A histidine flanked by two tyrosines marked the largely helical site on this target, a nucleotidyltransferase domain-containing protein from the TACK group. The binder was a nanobody, numbered sequentially along its chain. All structures and binding effects were model predictions, and experiments might disagree.

Target: MSIEYFEIDLDRVVEVARRVLEKLDFVEVAVLFGSTLRRKTVRDIDIGVVLSTEPSLSLINEIASALESELGIPVDIVILNEAPPLLRFKALVEGLKITIKDATKYHYMITETFMELEDIREKLNTLSHNKDQYKSEY

Starting nanobody: QVKLEESGGGLVQAGGSLRLSCAASGSTSSIGSMGWFRQAPGKEREFVADIFWSDGSTYYADSVKGRFTIYRDNYKNTVYLQMNSLKPEDTAVYYCNAIHPRDIRAYWGQGTQVTVSS

Structure prediction before any mutation:
Amino acid sequence: MSIEYFEIDLDRVVEVARRVLEKLDFVEVAVLFGSTLRRKTVRDIDIGVVLSTEPSLSLINEIASALESELGIPVDIVILNEAPPLLRFKALVEGLKITIKDATKYHYMITETFMELEDIREKLNTLSHNKDQYKSEY
Amino acid sequence: QVKLEESGGGLVQAGGSLRLSCAASGSTSSIGSMGWFRQAPGKEREFVADIFWSDGSTYYADSVKGRFTIYRDNYKNTVYLQMNSLKPEDTAVYYCNAIHPRDIRAYWGQGTQVTVSS
């Protein structure tokens, strides 16, 4: 097999990740999401983060390296501050909570996610209504 | 879909206590969490407290931590917000919120007024 997989323990992943991330003052929220929640073996661990500062590639690499050093498993960091609303939903609502240092920011981001998703639904409904009205005039 | 009905608001003296209730009806079997937000006149709606159905974990805004307690009734789709040591800055309309992951929707109540006089 050329594909490398890692056996995981969710409780250990969360415990280690919490310990590492609580030392990083700029990490305000962290969640575990993706295939890790449903499988005993994975290629990597998906962690969504909400940062207090502007993200950069250097900062993302710092977070990933700190986690990989302790876990021994590749880590993929998703910056939720900039993520599309469906990805934010999958992480913040469906994800397993690692740390929530700022509960207010966490819940504001969830609220904003639903507002964005509802706005998308309304725009699609409006376009469908306009298309139906146009067709009936012919 | 889910309907939320708040009750228990009112006028109270600073240092007093109040308990809010929020009853959920409709498609309640898939509720993931319920909680409370508040909005004072001229301010943005702010988070107060939340409780998750899956593990019973609770979260609070720093401004209410230690004074407010959120809990649920295991036999009803109802959450409560016990508000102790109330301050004038707690004066707001309090909105119940429910997250319904399966529908990918958040539901809101109509709000209940809490007024804390100094």

Initially, the binder's framework F47 lay against target A103, T104 and that histidine, H107. CDR2 reached from H107 to target K97, while CDR3 covered target F89, V93 and F114. Each variant carried two binder swaps and was compared with the reference, the best design so far.

## Variant 1: F52Y and I104D

In CDR2, F52 had touched target K97 and Y106. In CDR3, I104 had rested on target F89, its backbone hydrogen-bonded to target R121. The variant was dropped, with much weaker predicted binding. No reliable pose emerged, though aspartate would plausibly suit an aromatic neighbour poorly.

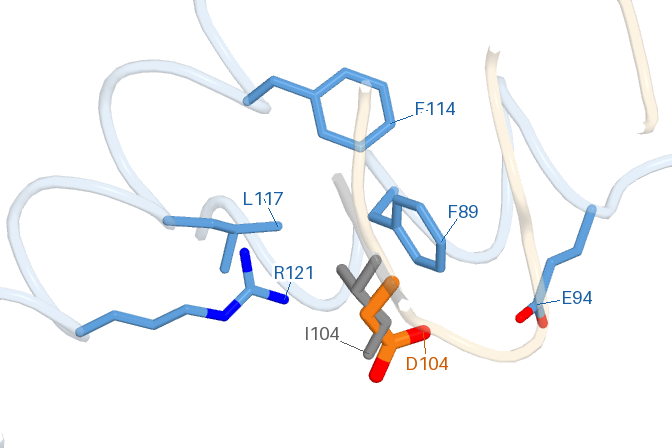
I104D near target F89 and R121, with the old side chain gray, the new one orange and target residues blue. Only one of the repeated predictions is pictured each time, with dashes for its possible hydrogen bonds; the text counts only contacts that most of the models share.

## Variant 2: I99F and R105D

In CDR3, I99 had touched target F114, while R105 formed a salt bridge with target E118 beside the like-charged R121. Predicted binding fell sharply. The binder could not be placed reliably; phenylalanine may have crowded F114, or aspartate repelled E118.

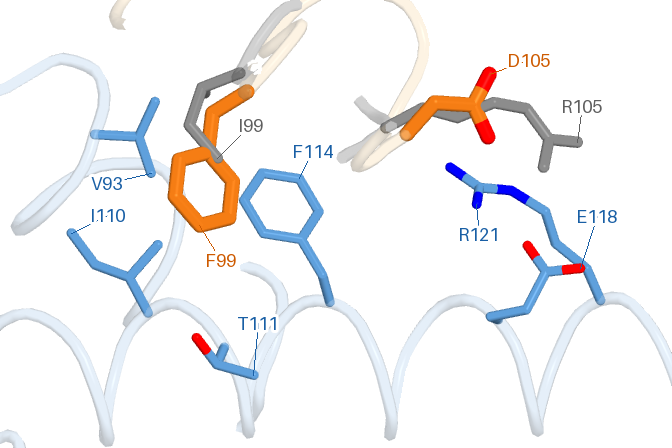
I99F and R105D, laid onto the earlier pose, near target F114, E118 and R121.

## Variant 3: P101L and I104E

CDR3's P101 had leaned on target V93, and I104 on target F89. Modelling suggested poorer binding. The pose was uncertain, but losing proline could have loosened the loop, and glutamate put charge at a hydrophobic contact.

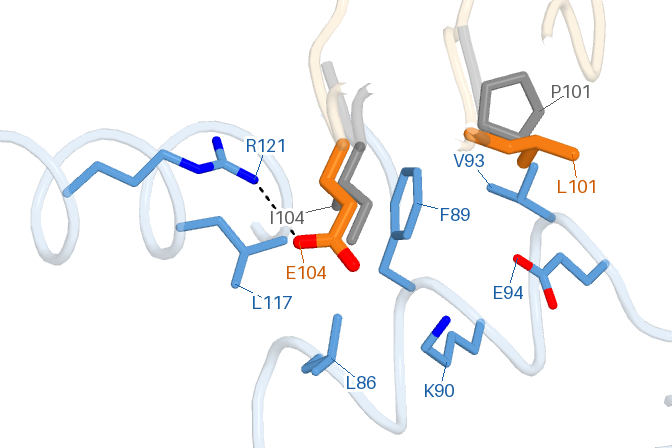
P101L and I104E near target F89, V93 and R121.

## Variant 4: D55L and I104P

CDR2's D55 had only grazed target K97, while I104 met target F89 and R121. The pair greatly lowered predicted affinity. No dependable pose resulted. Proline restricts the backbone and might have disturbed the bond to R121, though D55L also removed a charge near K97.

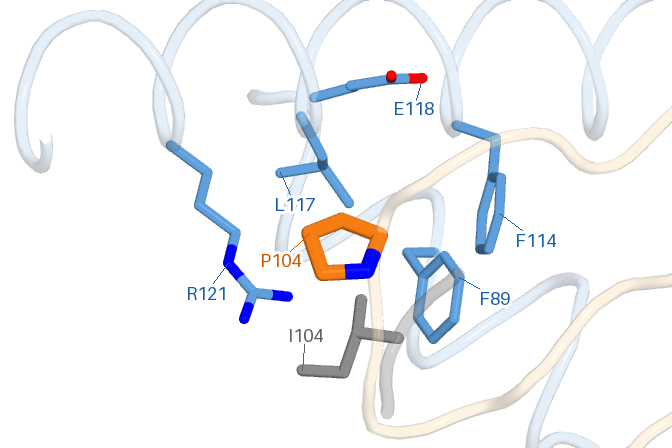
I104P near target F89 and R121.

## Variant 5: D50Y and I104M

CDR2's D50 had pressed against and hydrogen-bonded to target H107, and I104 had covered target F89. Predicted affinity worsened greatly. The placement was again unresolved. Since methionine remained hydrophobic, tyrosine's bulk beside H107 was one suspect, and the loss of isoleucine's branched shape another.

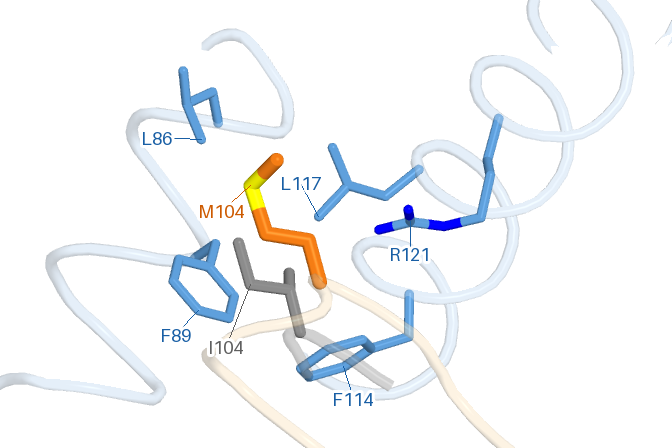
I104M near target F89 and R121.

## Variant 6: R105M and A106L

In CDR3, R105 had lain between target E118 and R121, and A106 had touched target F114. This variant was a keeper, predicted to bind far better, and became the reference.

Binder L106 reached both T111 and F114 on the target, while M105 merely brushed F114, E118 and R121. The backbone hydrogen bond to target Y108 passed from framework R45 to F47, which also packed against that tyrosine, and binder Y59 added target A103. Leucine probably filled space that alanine had left, and methionine may have relieved repulsion from R121 at the price of the salt bridge. Neither swap was tested alone.

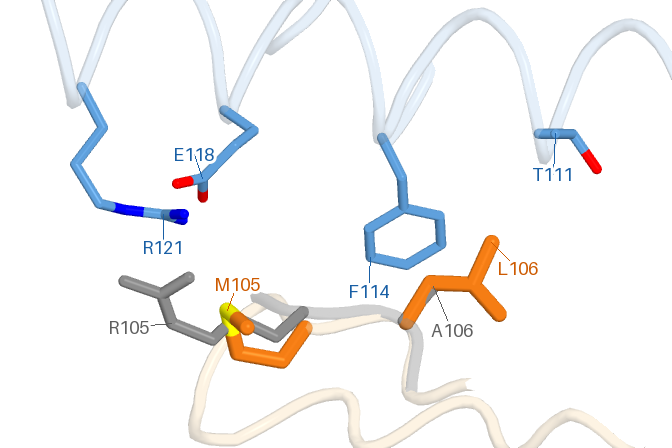
R105M and A106L near target T111, F114, E118 and R121.

## Variant 7: P101I and L106W

P101 had contacted target V93, and L106 had spanned target T111 and F114. Predicted binding dropped steeply. I101 added target E94, W106 kept both partners and CDR2 gained contacts, but framework F37 lost target Y108, and F47 lost target T104 and its backbone bond. A bulky indole or an altered loop may have levered the framework away.

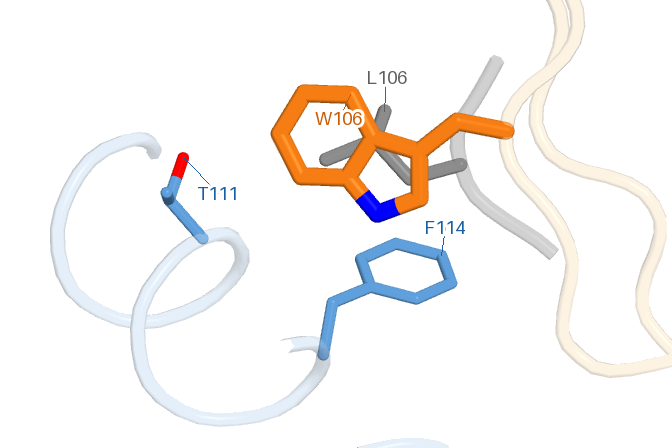
L106W near target T111 and F114.

## Variant 8: S57P and I99V

CDR2's S57 had skimmed target K97, and I99 had touched target F114. The calculations suggested weaker binding. V99 still reached F114, but P57 had no lasting contact. Binder F47 lost target Y108, and D55 lost the salt bridge it made with K97 in the reference. Proline may have distorted CDR2, or valine filled its space less well.

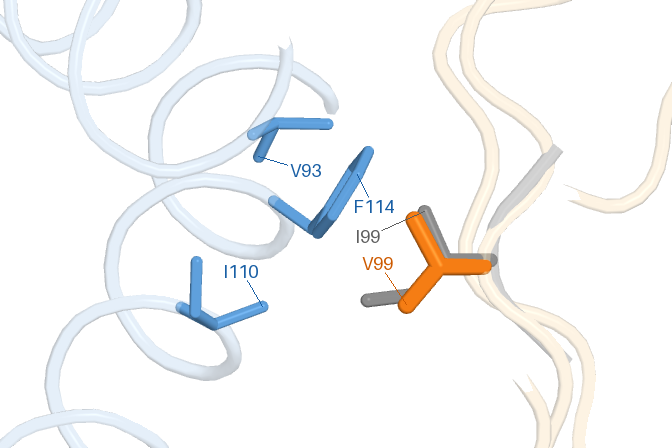
I99V near target V93, I110 and F114.

## Variant 9: F52G and D55Y

F52 had rested against target Y106, and D55 had paired with target K97. Together the swaps lowered predicted affinity. Neither new residue held a contact, and binder Y59 slipped off K97. Removing both a ring and a complementary charge probably weakened CDR2's grip.

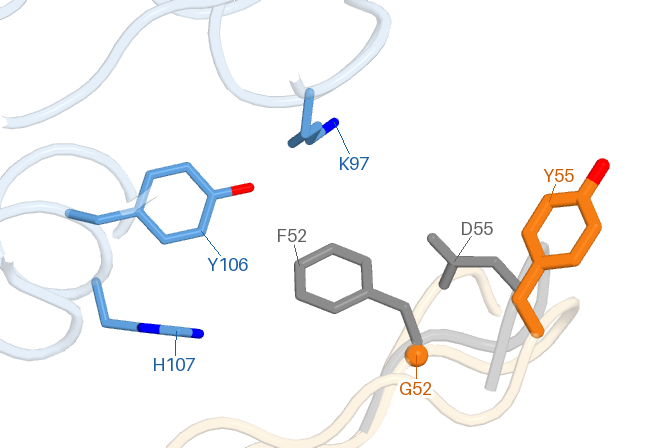
F52G and D55Y near target K97, Y106 and H107.

## Variant 10: Y59F and L106F

CDR2's Y59 had covered target K97, I100, A103 and H107, and L106 had met target T111 and F114. Computed affinity worsened. F59 lost H107, while binder F106 added target F89 and I110. However, both F37 and F47 left target Y108, suggesting that extra CDR3 packing did not repay the contacts lost elsewhere.

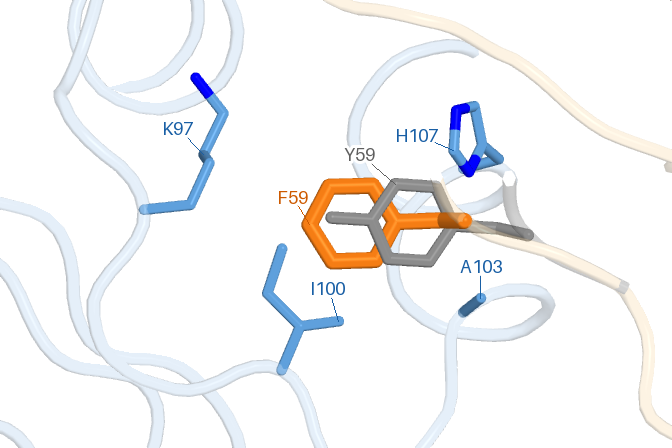
Y59F near target K97, I100, A103 and H107.

## Variant 11: Y59S and I104P

Y59 had stretched from target K97 to H107, and I104 had engaged target F89 and R121. The variant was discarded, with far weaker predicted binding. No trustworthy pose remained, perhaps because serine removed a broad contact while proline constrained CDR3.

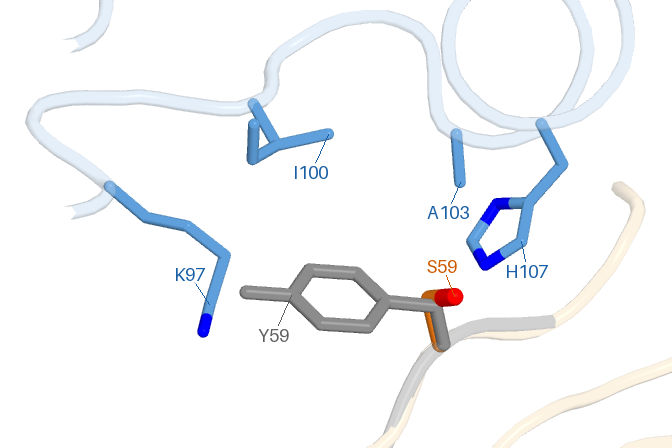
Y59S, laid onto the earlier pose, near target K97, I100, A103 and H107.

## Variant 12: D55T and I99M

D55 had formed the salt bridge to target K97, and I99 had adjoined target F114. Predicted binding declined. M99 added target V93, and binder I104 gained target F114 and L117. But T55 had no stable partner, Y59 left K97 and F47 stopped packing on target Y108. These losses apparently outweighed the added hydrophobic contact.

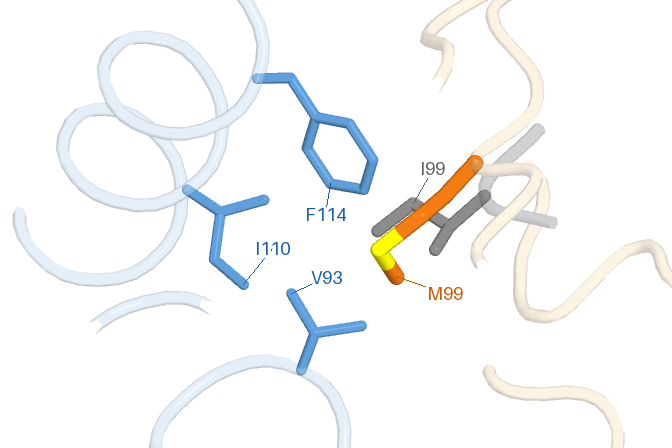
I99M near target V93, I110 and F114.

## Variant 13: F52Y and D103T

F52 had lain against target Y106, and CDR3's D103 had grazed target R121. Modelling pointed to poorer binding. Y52 hydrogen-bonded to Y106, and T103 stayed peripheral. Meanwhile binder F47 lost target Y108, and D55 its salt bridge. Accommodating the hydroxyl may have shifted the binder, though losing charge near R121 could also have mattered.

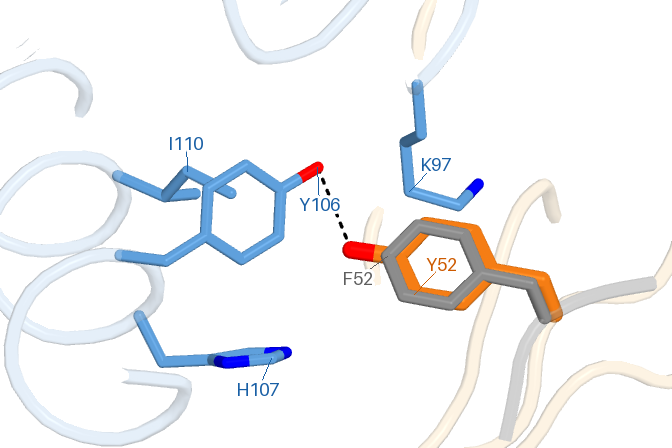
F52Y near target K97, Y106, H107 and I110.

## Variant 14: D50T and T58I

D50 had packed against and hydrogen-bonded to target H107, whereas its CDR2 neighbour T58 had no regular contact. The pair raised predicted affinity and became the reference.

T50 preserved both interactions with H107, and I58 stayed out of contact. Framework F37 and W108 gained target T111, although F47 stopped packing against target Y108. Threonine may have supplied the hydrogen bond without the cost of burying a charge, but an indirect contribution from I58 could not be excluded.

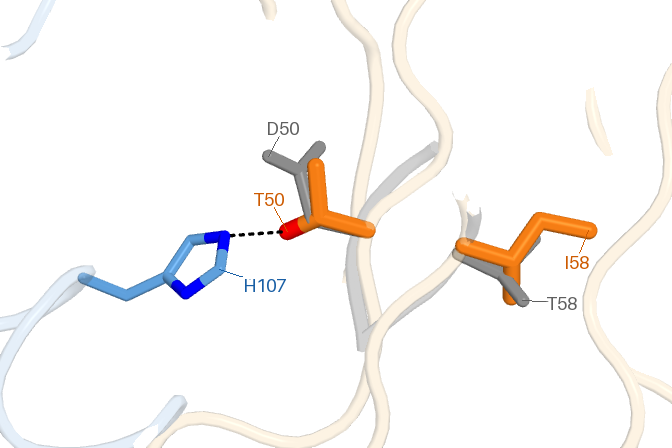
D50T and T58I, shown with target H107.

## Variant 15: T50R and L106H

T50 had engaged target H107, and L106 target T111 and F114. Predicted affinity worsened markedly. R50 kept both H107 interactions, while binder H106 traded T111 for a hydrogen bond to target E118. Binder F37 also lost T111, F47 its backbone bond and D55 its salt bridge. Arginine's length or histidine's polar ring probably spoiled the fit.

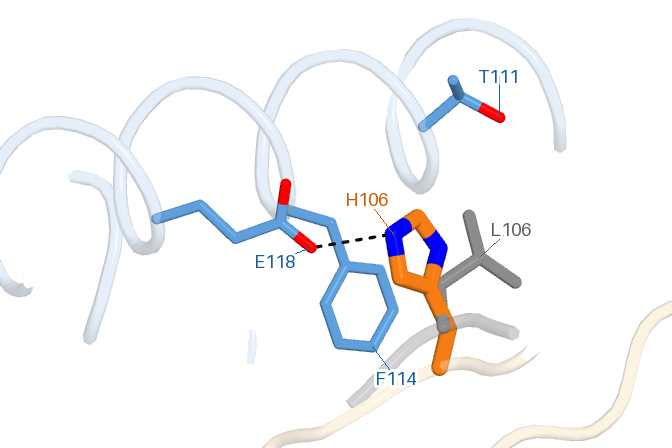
L106H near target T111, F114 and E118.

## Variant 16: Y59K and M105V

Y59 had covered target K97, I100, A103 and H107, while M105 lightly touched target F114 and R121. This variant was dropped, as predicted binding was much weaker. K59 kept only I100, and V105 brushed F114. The binder shifted, with S54 gaining contacts around K97 while F37 lost target Y108 and T111. Lysine probably could not replace the ring's broad surface, and its charge may have opposed K97.

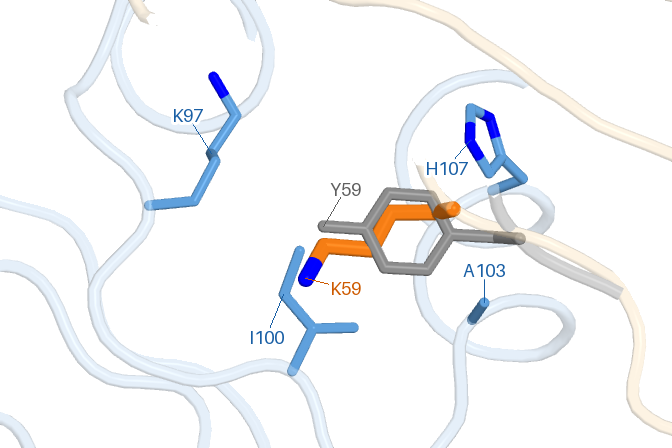
Y59K near target K97, I100, A103 and H107.

## What this target wanted

The best design was variant 14, carrying D50T, T58I, R105M and A106L. It had a confidently modelled interface and was predicted to bind far better than the start.

Final nanobody: QVKLEESGGGLVQAGGSLRLSCAASGSTSSIGSMGWFRQAPGKEREFVATIFWSDGSIYYADSVKGRFTIYRDNYKNTVYLQMNSLKPEDTAVYYCNAIHPRDIMLYWGQGTQVTVSS

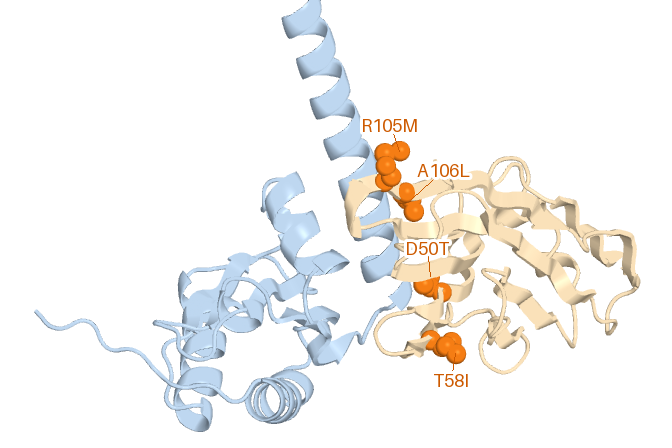
The final complex, with the target pale blue, the binder pale orange and side chains changed from the start as orange spheres.

The predictions favored aliphatic CDR3 side chains against the target's hydrophobic face: L106 on T111 and F114, I99 on F114, P101 on V93, and I104 on F89 with its backbone bonded to R121. Binder position 105 did not need its salt bridge.

In CDR2, they favored a small, neutral hydrogen-bonding residue at 50 facing target H107, phenylalanine at 52 against target Y106, aspartate at 55 for target K97, and tyrosine at 59 across target K97, I100, A103 and H107. The framework completed the interface, with F37 and W108 on target T111, and F47 on target A103, T104 and H107 and backbone-bonded to target Y108.

Predicted binding suffered in variants with rings at binder position 106, long or bulky residues at 50, or any tested replacement at 52, 55, 59, 99, 101 or 104. Because swaps always came in pairs, these were cautions about positions rather than isolated effects. Overall, the predictions favored adding contact only where the framework stayed seated and CDR2 kept its hold on K97.